Interviewer: This site on the ribosomal silencing factor RsfS, from the Bacteroidota/Chlorobiota group, mixes aromatic and aliphatic side chains with acidic groups and exposed backbone. How does a binder cover the oily parts while giving the polar ones partners to replace the water they lose? We begin with a 74-residue helical minibinder.

The target sequence is: MAGKKVRSASEMLATIVTEGIFEKKGEDVVTIDLRKMHNAVADFFVVCHAGSRAQVEAIADSVQMEVKKAVGHNVWKKEGFENAEWVLLDYVDVVVHIFQETARKYYRLEDLWADAEIRLCKPAPPAKKKTKKNASAEEV

The starting binder is: QEEEEPEAAEEMVEKMMSLVKRLRKADESEEEEVLEEIQELVKEAKKSEGLKDLAKNFRKFLFIARRFIRRRRR

In silico complex, binder last:
Amino acid sequence: MAGKKVRSASEMLATIVTEGIFEKKGEDVVTIDLRKMHNAVADFFVVCHAGSRAQVEAIADSVQMEVKKAVGHNVWKKEGFENAEWVLLDYVDVVVHIFQETARKYYRLEDLWADAEIRLCKPAPPAKKKTKKNASAEEV
Amino acid sequence: QEEEEPEAAEEMVEKMMSLVKRLRKADESEEEEVLEEIQELVKEAKKSEGLKDLAKNFRKFLFIARRFIRRRRR
């Protein structure tokens, strides 16, 4: 029995969200697992930041595209595009928070759930062609 | 003048964070009181032209706060 993790639908959704964030180079991507709370507002928050308004908007669009592609879900509600300092995408069981870096530091949303399990996400390895070094001295 | 705006905003952020922390641990009777305080804080930020961006960001805190109550009452 290989130790494969069985993920719930909300865990899978949170993972898909992180993939959309990494596609547009979202930074310091964390998940906050809220499921242990009796009256939790969601199963997960996914939090990240970016360096500009334009990048925040690009991440938000990428997340929506990835979720729609992977599981066919449309965002239930979205907030914050007016100034793109803090964009919220509500997928009911997963709520995505995309900040400009200064806003993330200023509002410190994660501190409000410091007692929850917070995990730093790492991007998946690129699924691309081989390295460019395969053409070393062979032709000489 | 503009210097007072950043100090007032910082105080409002600290209060908002305190209120959300209280809401997380509140029982049913406290939840409505805390939500009302959060709503008043958002309203206060909206009154000041120099705090409009703060007020917009505070709507995300209010959005979160309302989910606590909506889920418990149903």

Designer: The binder meets the site with its first and third helices. Each step makes one or more replacements in the parent sequence, meaning the best design so far. All structures and binding changes here are computed predictions, not measurements.

Interviewer: If the parent sequence acquires R24Y, which way does binding move?

Designer: Sharply downward, the prediction says. In helix 1, binder R24 hydrogen-bonds to the backbone of target L112, lies against W113 and forms a salt bridge with D115. Tyrosine keeps the W113 contact and finds a backbone hydrogen bond with target N39, but loses both original polar links. A neutral ring probably cannot stand in for arginine beside that aspartate.

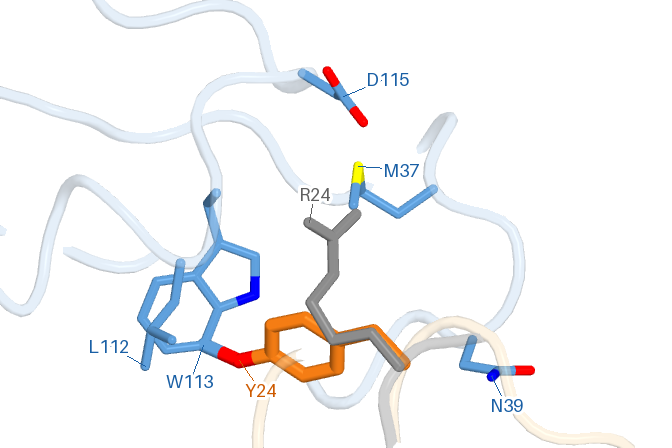
R24Y is shown near target N39, L112, W113 and D115, with the old side chain gray, the new one orange and target residues blue. The close-ups each come from a single predicted structure, whose polar contacts are dashed; the discussion ignores those that don't recur across predictions.

Interviewer: True or false: K60F strengthens binding.

Designer: False; predicted binding gets much weaker. Binder K60, in helix 3, rests on target E79, W86 and L88 and hydrogen-bonds to the W86 backbone. Phenylalanine keeps those neighbours without the bond, while binder F58 and R71 lose contact with target Y107 and A40, respectively. The rigid ring may fit poorly enough to disturb the helix's seating.

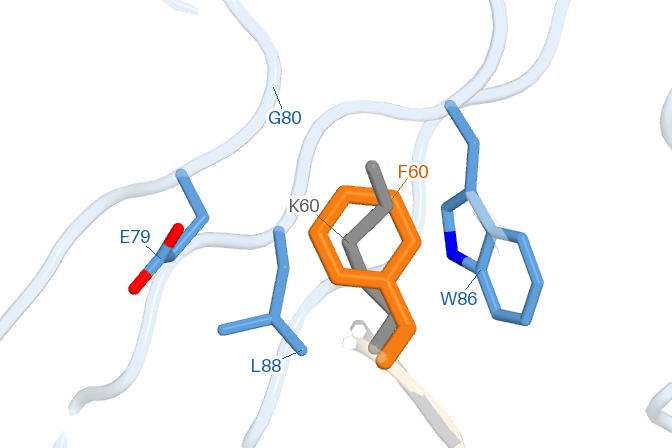
K60F is shown with target E79, G80, W86 and L88.

Interviewer: Suppose F58H is introduced. What happens to binding?

Designer: It probably weakens a great deal. Binder F58, in helix 3, sits against target Y107, which histidine hardly reaches. The smaller, more polar ring may suit this hydrophobic setting badly, though that one contact need not explain the whole drop.

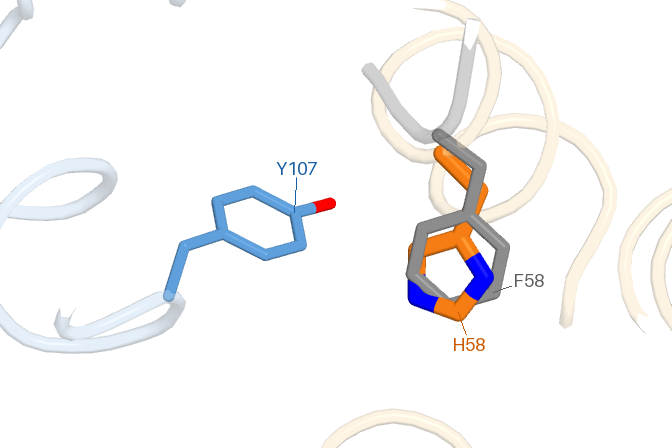
F58H is shown beside target Y107.

Interviewer: Does R67K make the binder less effective?

Designer: No, it is predicted to be more effective. In helix 3, binder R67 forms a salt bridge with target D90 and hydrogen-bonds to the backbones of V41 and V92. Lysine gives up the V41 bond, keeps the other two links and nestles against V41, D90 and V95. Its slimmer tip seems to fit more snugly while delivering the same charge. R67K joins the parent sequence.

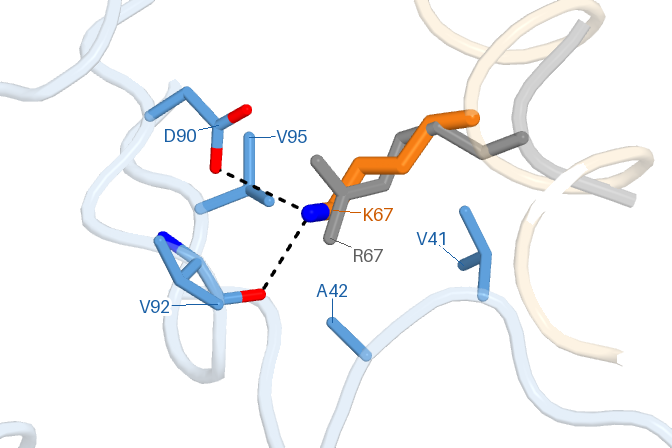
R67K is shown among target V41, D90, V92 and V95.

Interviewer: Describe the binding consequence of K60E/F61L/F68S.

Designer: Decline, and a large predicted one. In the parent sequence, these helix 3 residues cover a long stretch of target: K60 meets E79, G80, W86 and L88, F61 meets W86, Y107 and L112, and F68 meets N39 and V41. The variant cannot be placed reliably, so its contacts are unknown. Repulsion from E79 and the removal of aromatic surface are plausible causes, but they cannot be separated here.

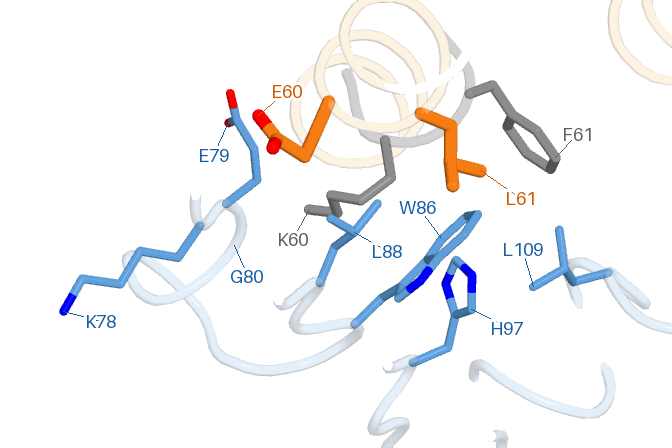
K60E and F61L are shown with the variant laid onto the earlier design's pose, near target E79, W86, L88 and L109.

Interviewer: Imagine the parent sequence takes on K67N. Where does binding go?

Designer: Far downward, most likely. Asparagine still hydrogen-bonds to target D90, but the salt bridge, the V92 backbone bond and the packing against V41 and V95 all disappear. Farther off, binder D53 loses its bond to target N83. Position 67 appears to need both reach and positive charge, which lysine and arginine supply.

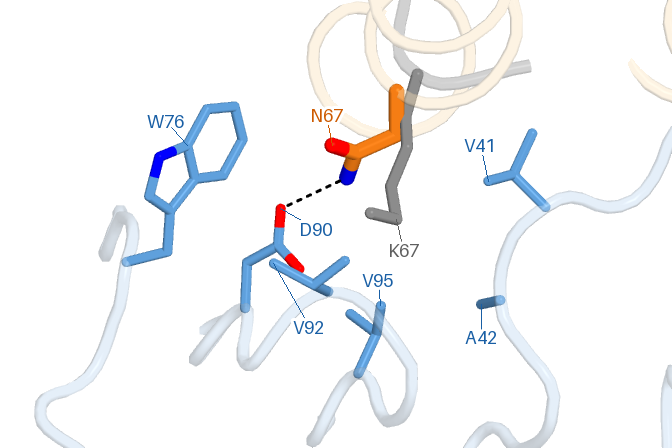
K67N is shown with target V41, D90, V92 and V95.

Interviewer: True or false: M17D/D53T/K60F tightens binding.

Designer: False; computed binding falls steeply. In the parent sequence, M17 in helix 1 leans on target R108 and L112, D53 in helix 3 bonds to target N83, and K60 bonds to the target's W86 backbone. No trustworthy arrangement emerges for the variant. K60F is already unfavorable alone and may contribute, but the shares of the other replacements are unknown.

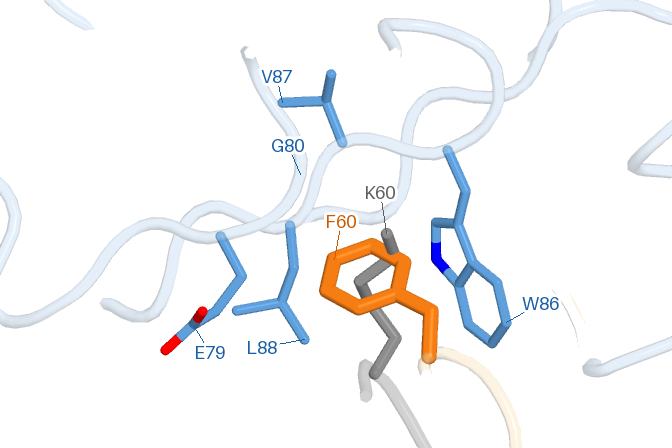
K60F is shown near target E79, G80, W86, V87 and L88.

Interviewer: Suppose D53I goes in. What becomes of binding?

Designer: It probably weakens. Binder D53 hydrogen-bonds to target N83, although it lies near the like charge of E85. Isoleucine removes that repulsion but cannot make the bond, and only grazes N83, E85 and Y107. Binder K56 also parts from target E82. The polar link seems worth more than relief from the charge.

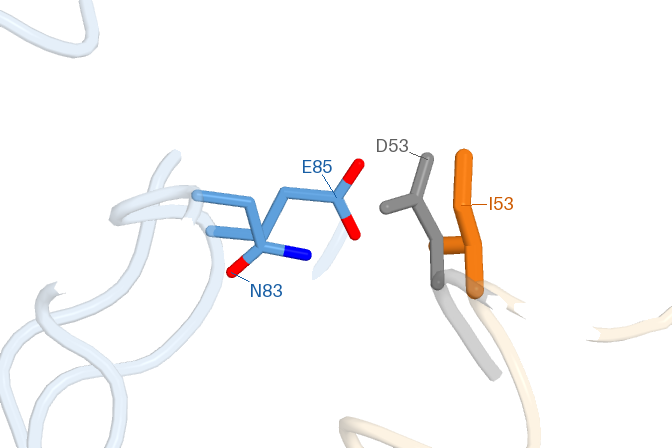
D53I is shown beside target N83 and E85.

Interviewer: Does D53L/F61W/I64Y leave the binder less effective?

Designer: Yes, far less, by prediction. In the parent sequence, D53 bonds to target N83, F61 lies against target W86, Y107 and L112, and I64, also in helix 3, touches target H97 and W113. Enlarging two residues a helical turn apart might crowd the interface, and leucine cannot hydrogen-bond through its side chain. Without a dependable structure for the variant, the cause stays conjectural.

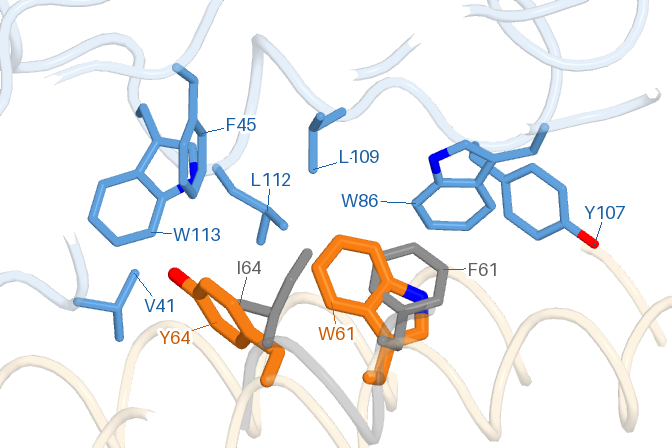
I64Y and F61W are shown with target V41, F45, W86, Y107, L112 and W113.

Interviewer: What is the consequence of F61L alone?

Designer: Decline, predicted to be large. Where phenylalanine spans target W86, Y107 and L112, leucine reaches only W86. Other contacts slip too, including binder N57's hydrogen bond to target E85 and binder M17's contact with target R108. Hydrophobicity alone appears insufficient; the ring's size and flat shape probably matter.

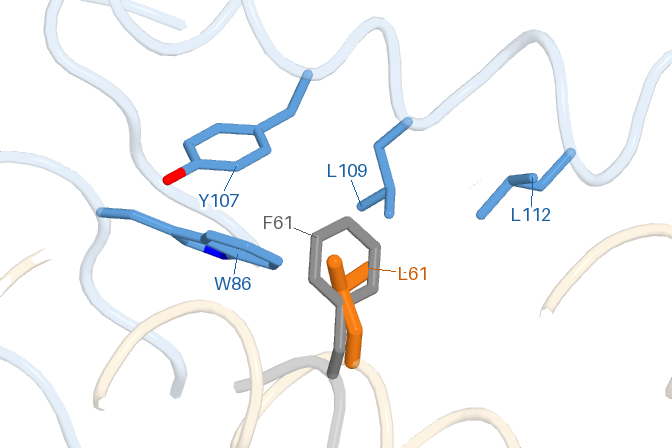
F61L is shown among target W86, Y107, L109 and L112.

Interviewer: If the parent sequence picks up N57F/F58L/F68Y, in which direction does binding move?

Designer: Steeply downward, most likely. Binder N57, in helix 3, hydrogen-bonds to target E85 and Y107 and rests against W86 and Y107. Binder F58 also touches Y107, while F68 covers target N39 and V41. Phenylalanine at 57 cannot make those bonds, but the variant's placement is too uncertain to show new contacts, and no single replacement can take the blame.

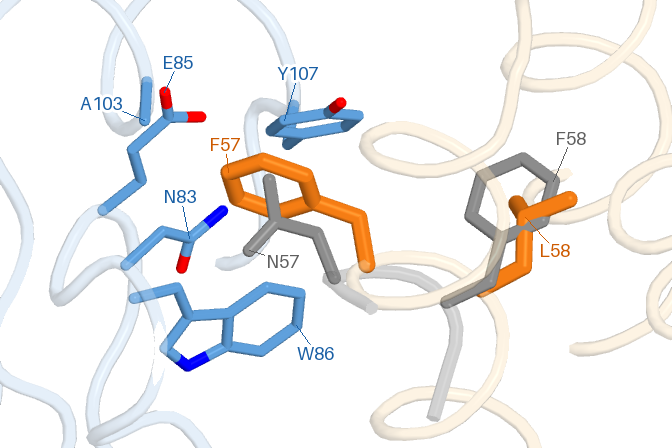
N57F and F58L are shown near target N83, E85, W86 and Y107.

Interviewer: True or false: M17R strengthens binding.

Designer: True, predicted binding improves. Like methionine, arginine lays its long chain against target R108 and L112, and it adds hydrogen bonds to the backbones of Y107 and R108. These apparently outweigh both the nearby positive charge of R108 and the loss of binder F61's contact with L112. M17R is carried forward alongside R67K.

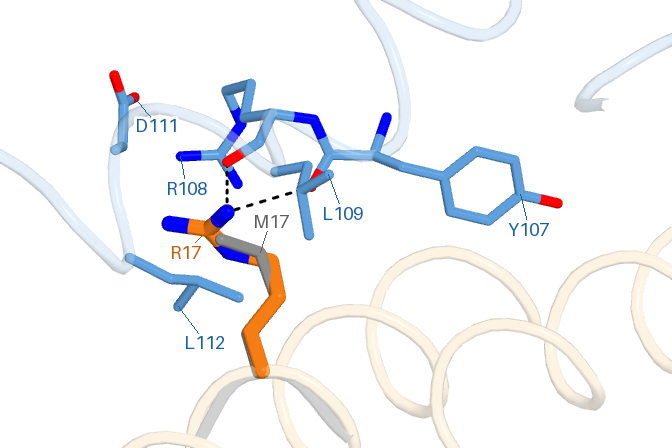
M17R is shown with target Y107, R108, D111 and L112.

Interviewer: Suppose the binder receives K60I. What happens?

Designer: Probably little change in binding at all. Isoleucine stays against target W86 and L88 but drops the backbone bond and the contacts with E79 and G80. Binder I64 gains target L88, while binder F58 leaves target Y107. So neither that bond nor the F58 contact looks indispensable here, and the earlier K60F result may reflect shape, though the parent sequence now differs. K60 stays.

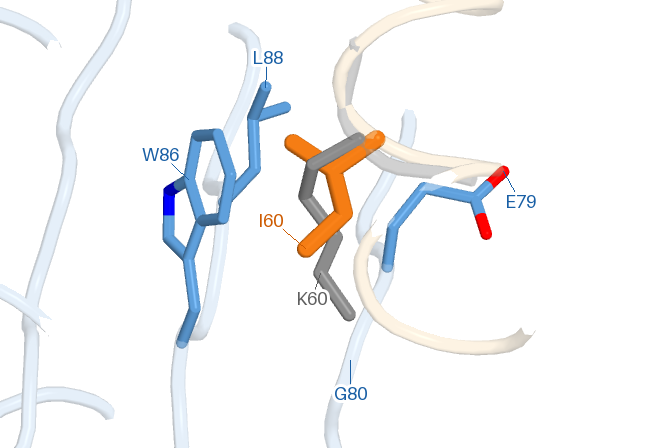
K60I is shown with target E79, G80, W86 and L88.

Interviewer: Does L54V render the binder less effective?

Designer: No; it is expected to be about equally effective. Binder L54, in helix 3, touches target Y107, and the shorter valine only brushes it. That contact seems to contribute little, perhaps because other binder residues also surround the ring. The parent sequence keeps L54.

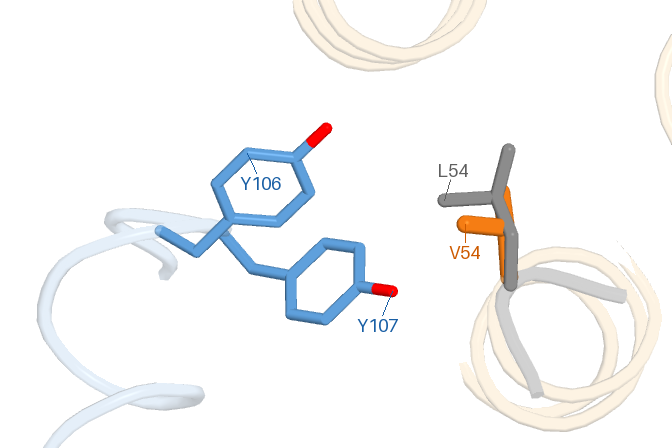
L54V is shown beside target Y106 and Y107.

Interviewer: Give me a verdict on the effect of R71N on binding.

Designer: None, or nearly so, in the prediction. Late in helix 3, binder R71 bonds to the backbone of target A40, touches V41 and A42, and forms salt bridges with D43 and D93. Asparagine trades all that for a bond to the V41 backbone. Meanwhile, binder K56 gains a salt bridge with target E82, and binder I64 reaches V41. Those gains may compensate, or the original bridges may be worth little in water. R71 remains.

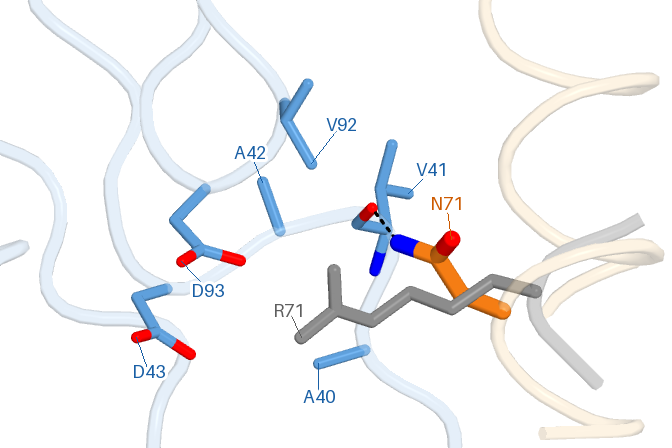
R71N is shown among target A40, V41, A42, D43 and D93.

Interviewer: If the parent sequence acquires P6A/K56E/F63Y, which way does binding go?

Designer: Upward, most likely. In helix 1, proline and alanine alike scarcely reach target Y106. In helix 3, K56 lies against target E82, whereas glutamate touches N83 and sits near E82's like charge. Tyrosine at 63 preserves phenylalanine's packing against target K77, L88 and D90 and adds a hydrogen bond to D90. That bond is an attractive explanation, but no variant isolates it. All three replacements are kept.

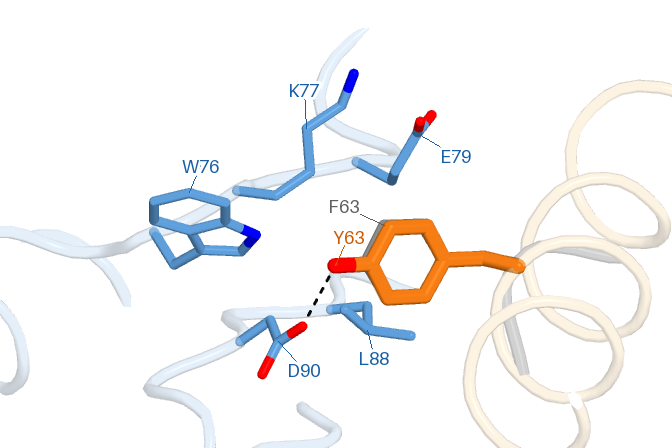
F63Y is shown with target K77, E79, L88 and D90.

Interviewer: Which design comes out best overall?

Designer: The one carrying P6A/M17R/K56E/F63Y/R67K. It is predicted to bind far better than the starting binder, and its interface is modelled with confidence.

Its sequence is: QEEEEAEAAEEMVEKMRSLVKRLRKADESEEEEVLEEIQELVKEAKKSEGLKDLAENFRKFLYIARKFIRRRRR

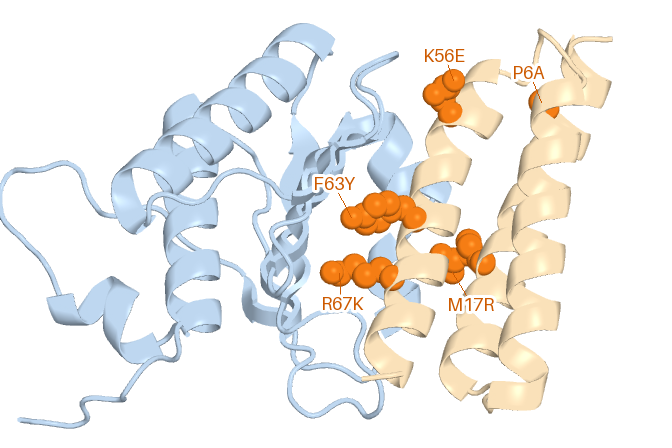
The whole final complex is shown with the target pale blue, the binder pale orange and the side chains that differ from the start as orange spheres.

Interviewer: What does this target want from a binder?

Designer: The predictions favor a closely fitted hydrophobic centre, with phenylalanine at binder positions 58 and 61 beside target Y107 and, for 61, W86. Around it, they favor side chains that pack and make polar bonds at once. Arginine at 17 reaches the backbone of target Y107 and R108, arginine at 24 links to target L112 and D115, and lysine at 67 pairs with target D90. Aspartate at 53 supplies a bond to target N83.

Tyrosine at 63 fits the same pattern, although its support comes only from a combined step. Binder N57, I64 and F68 also line the interface, but are never replaced singly. Positions 54 and 71 tolerate the smaller residues tried, and 60 accepts lysine or isoleucine.

The predictions argue against tyrosine at 24, phenylalanine at 60, histidine at 58, leucine at 61, isoleucine at 53 and a short, neutral residue at 67. They favor keeping the existing packing while offering hydrogen-bond donors to the target's exposed backbone and acidic side chains.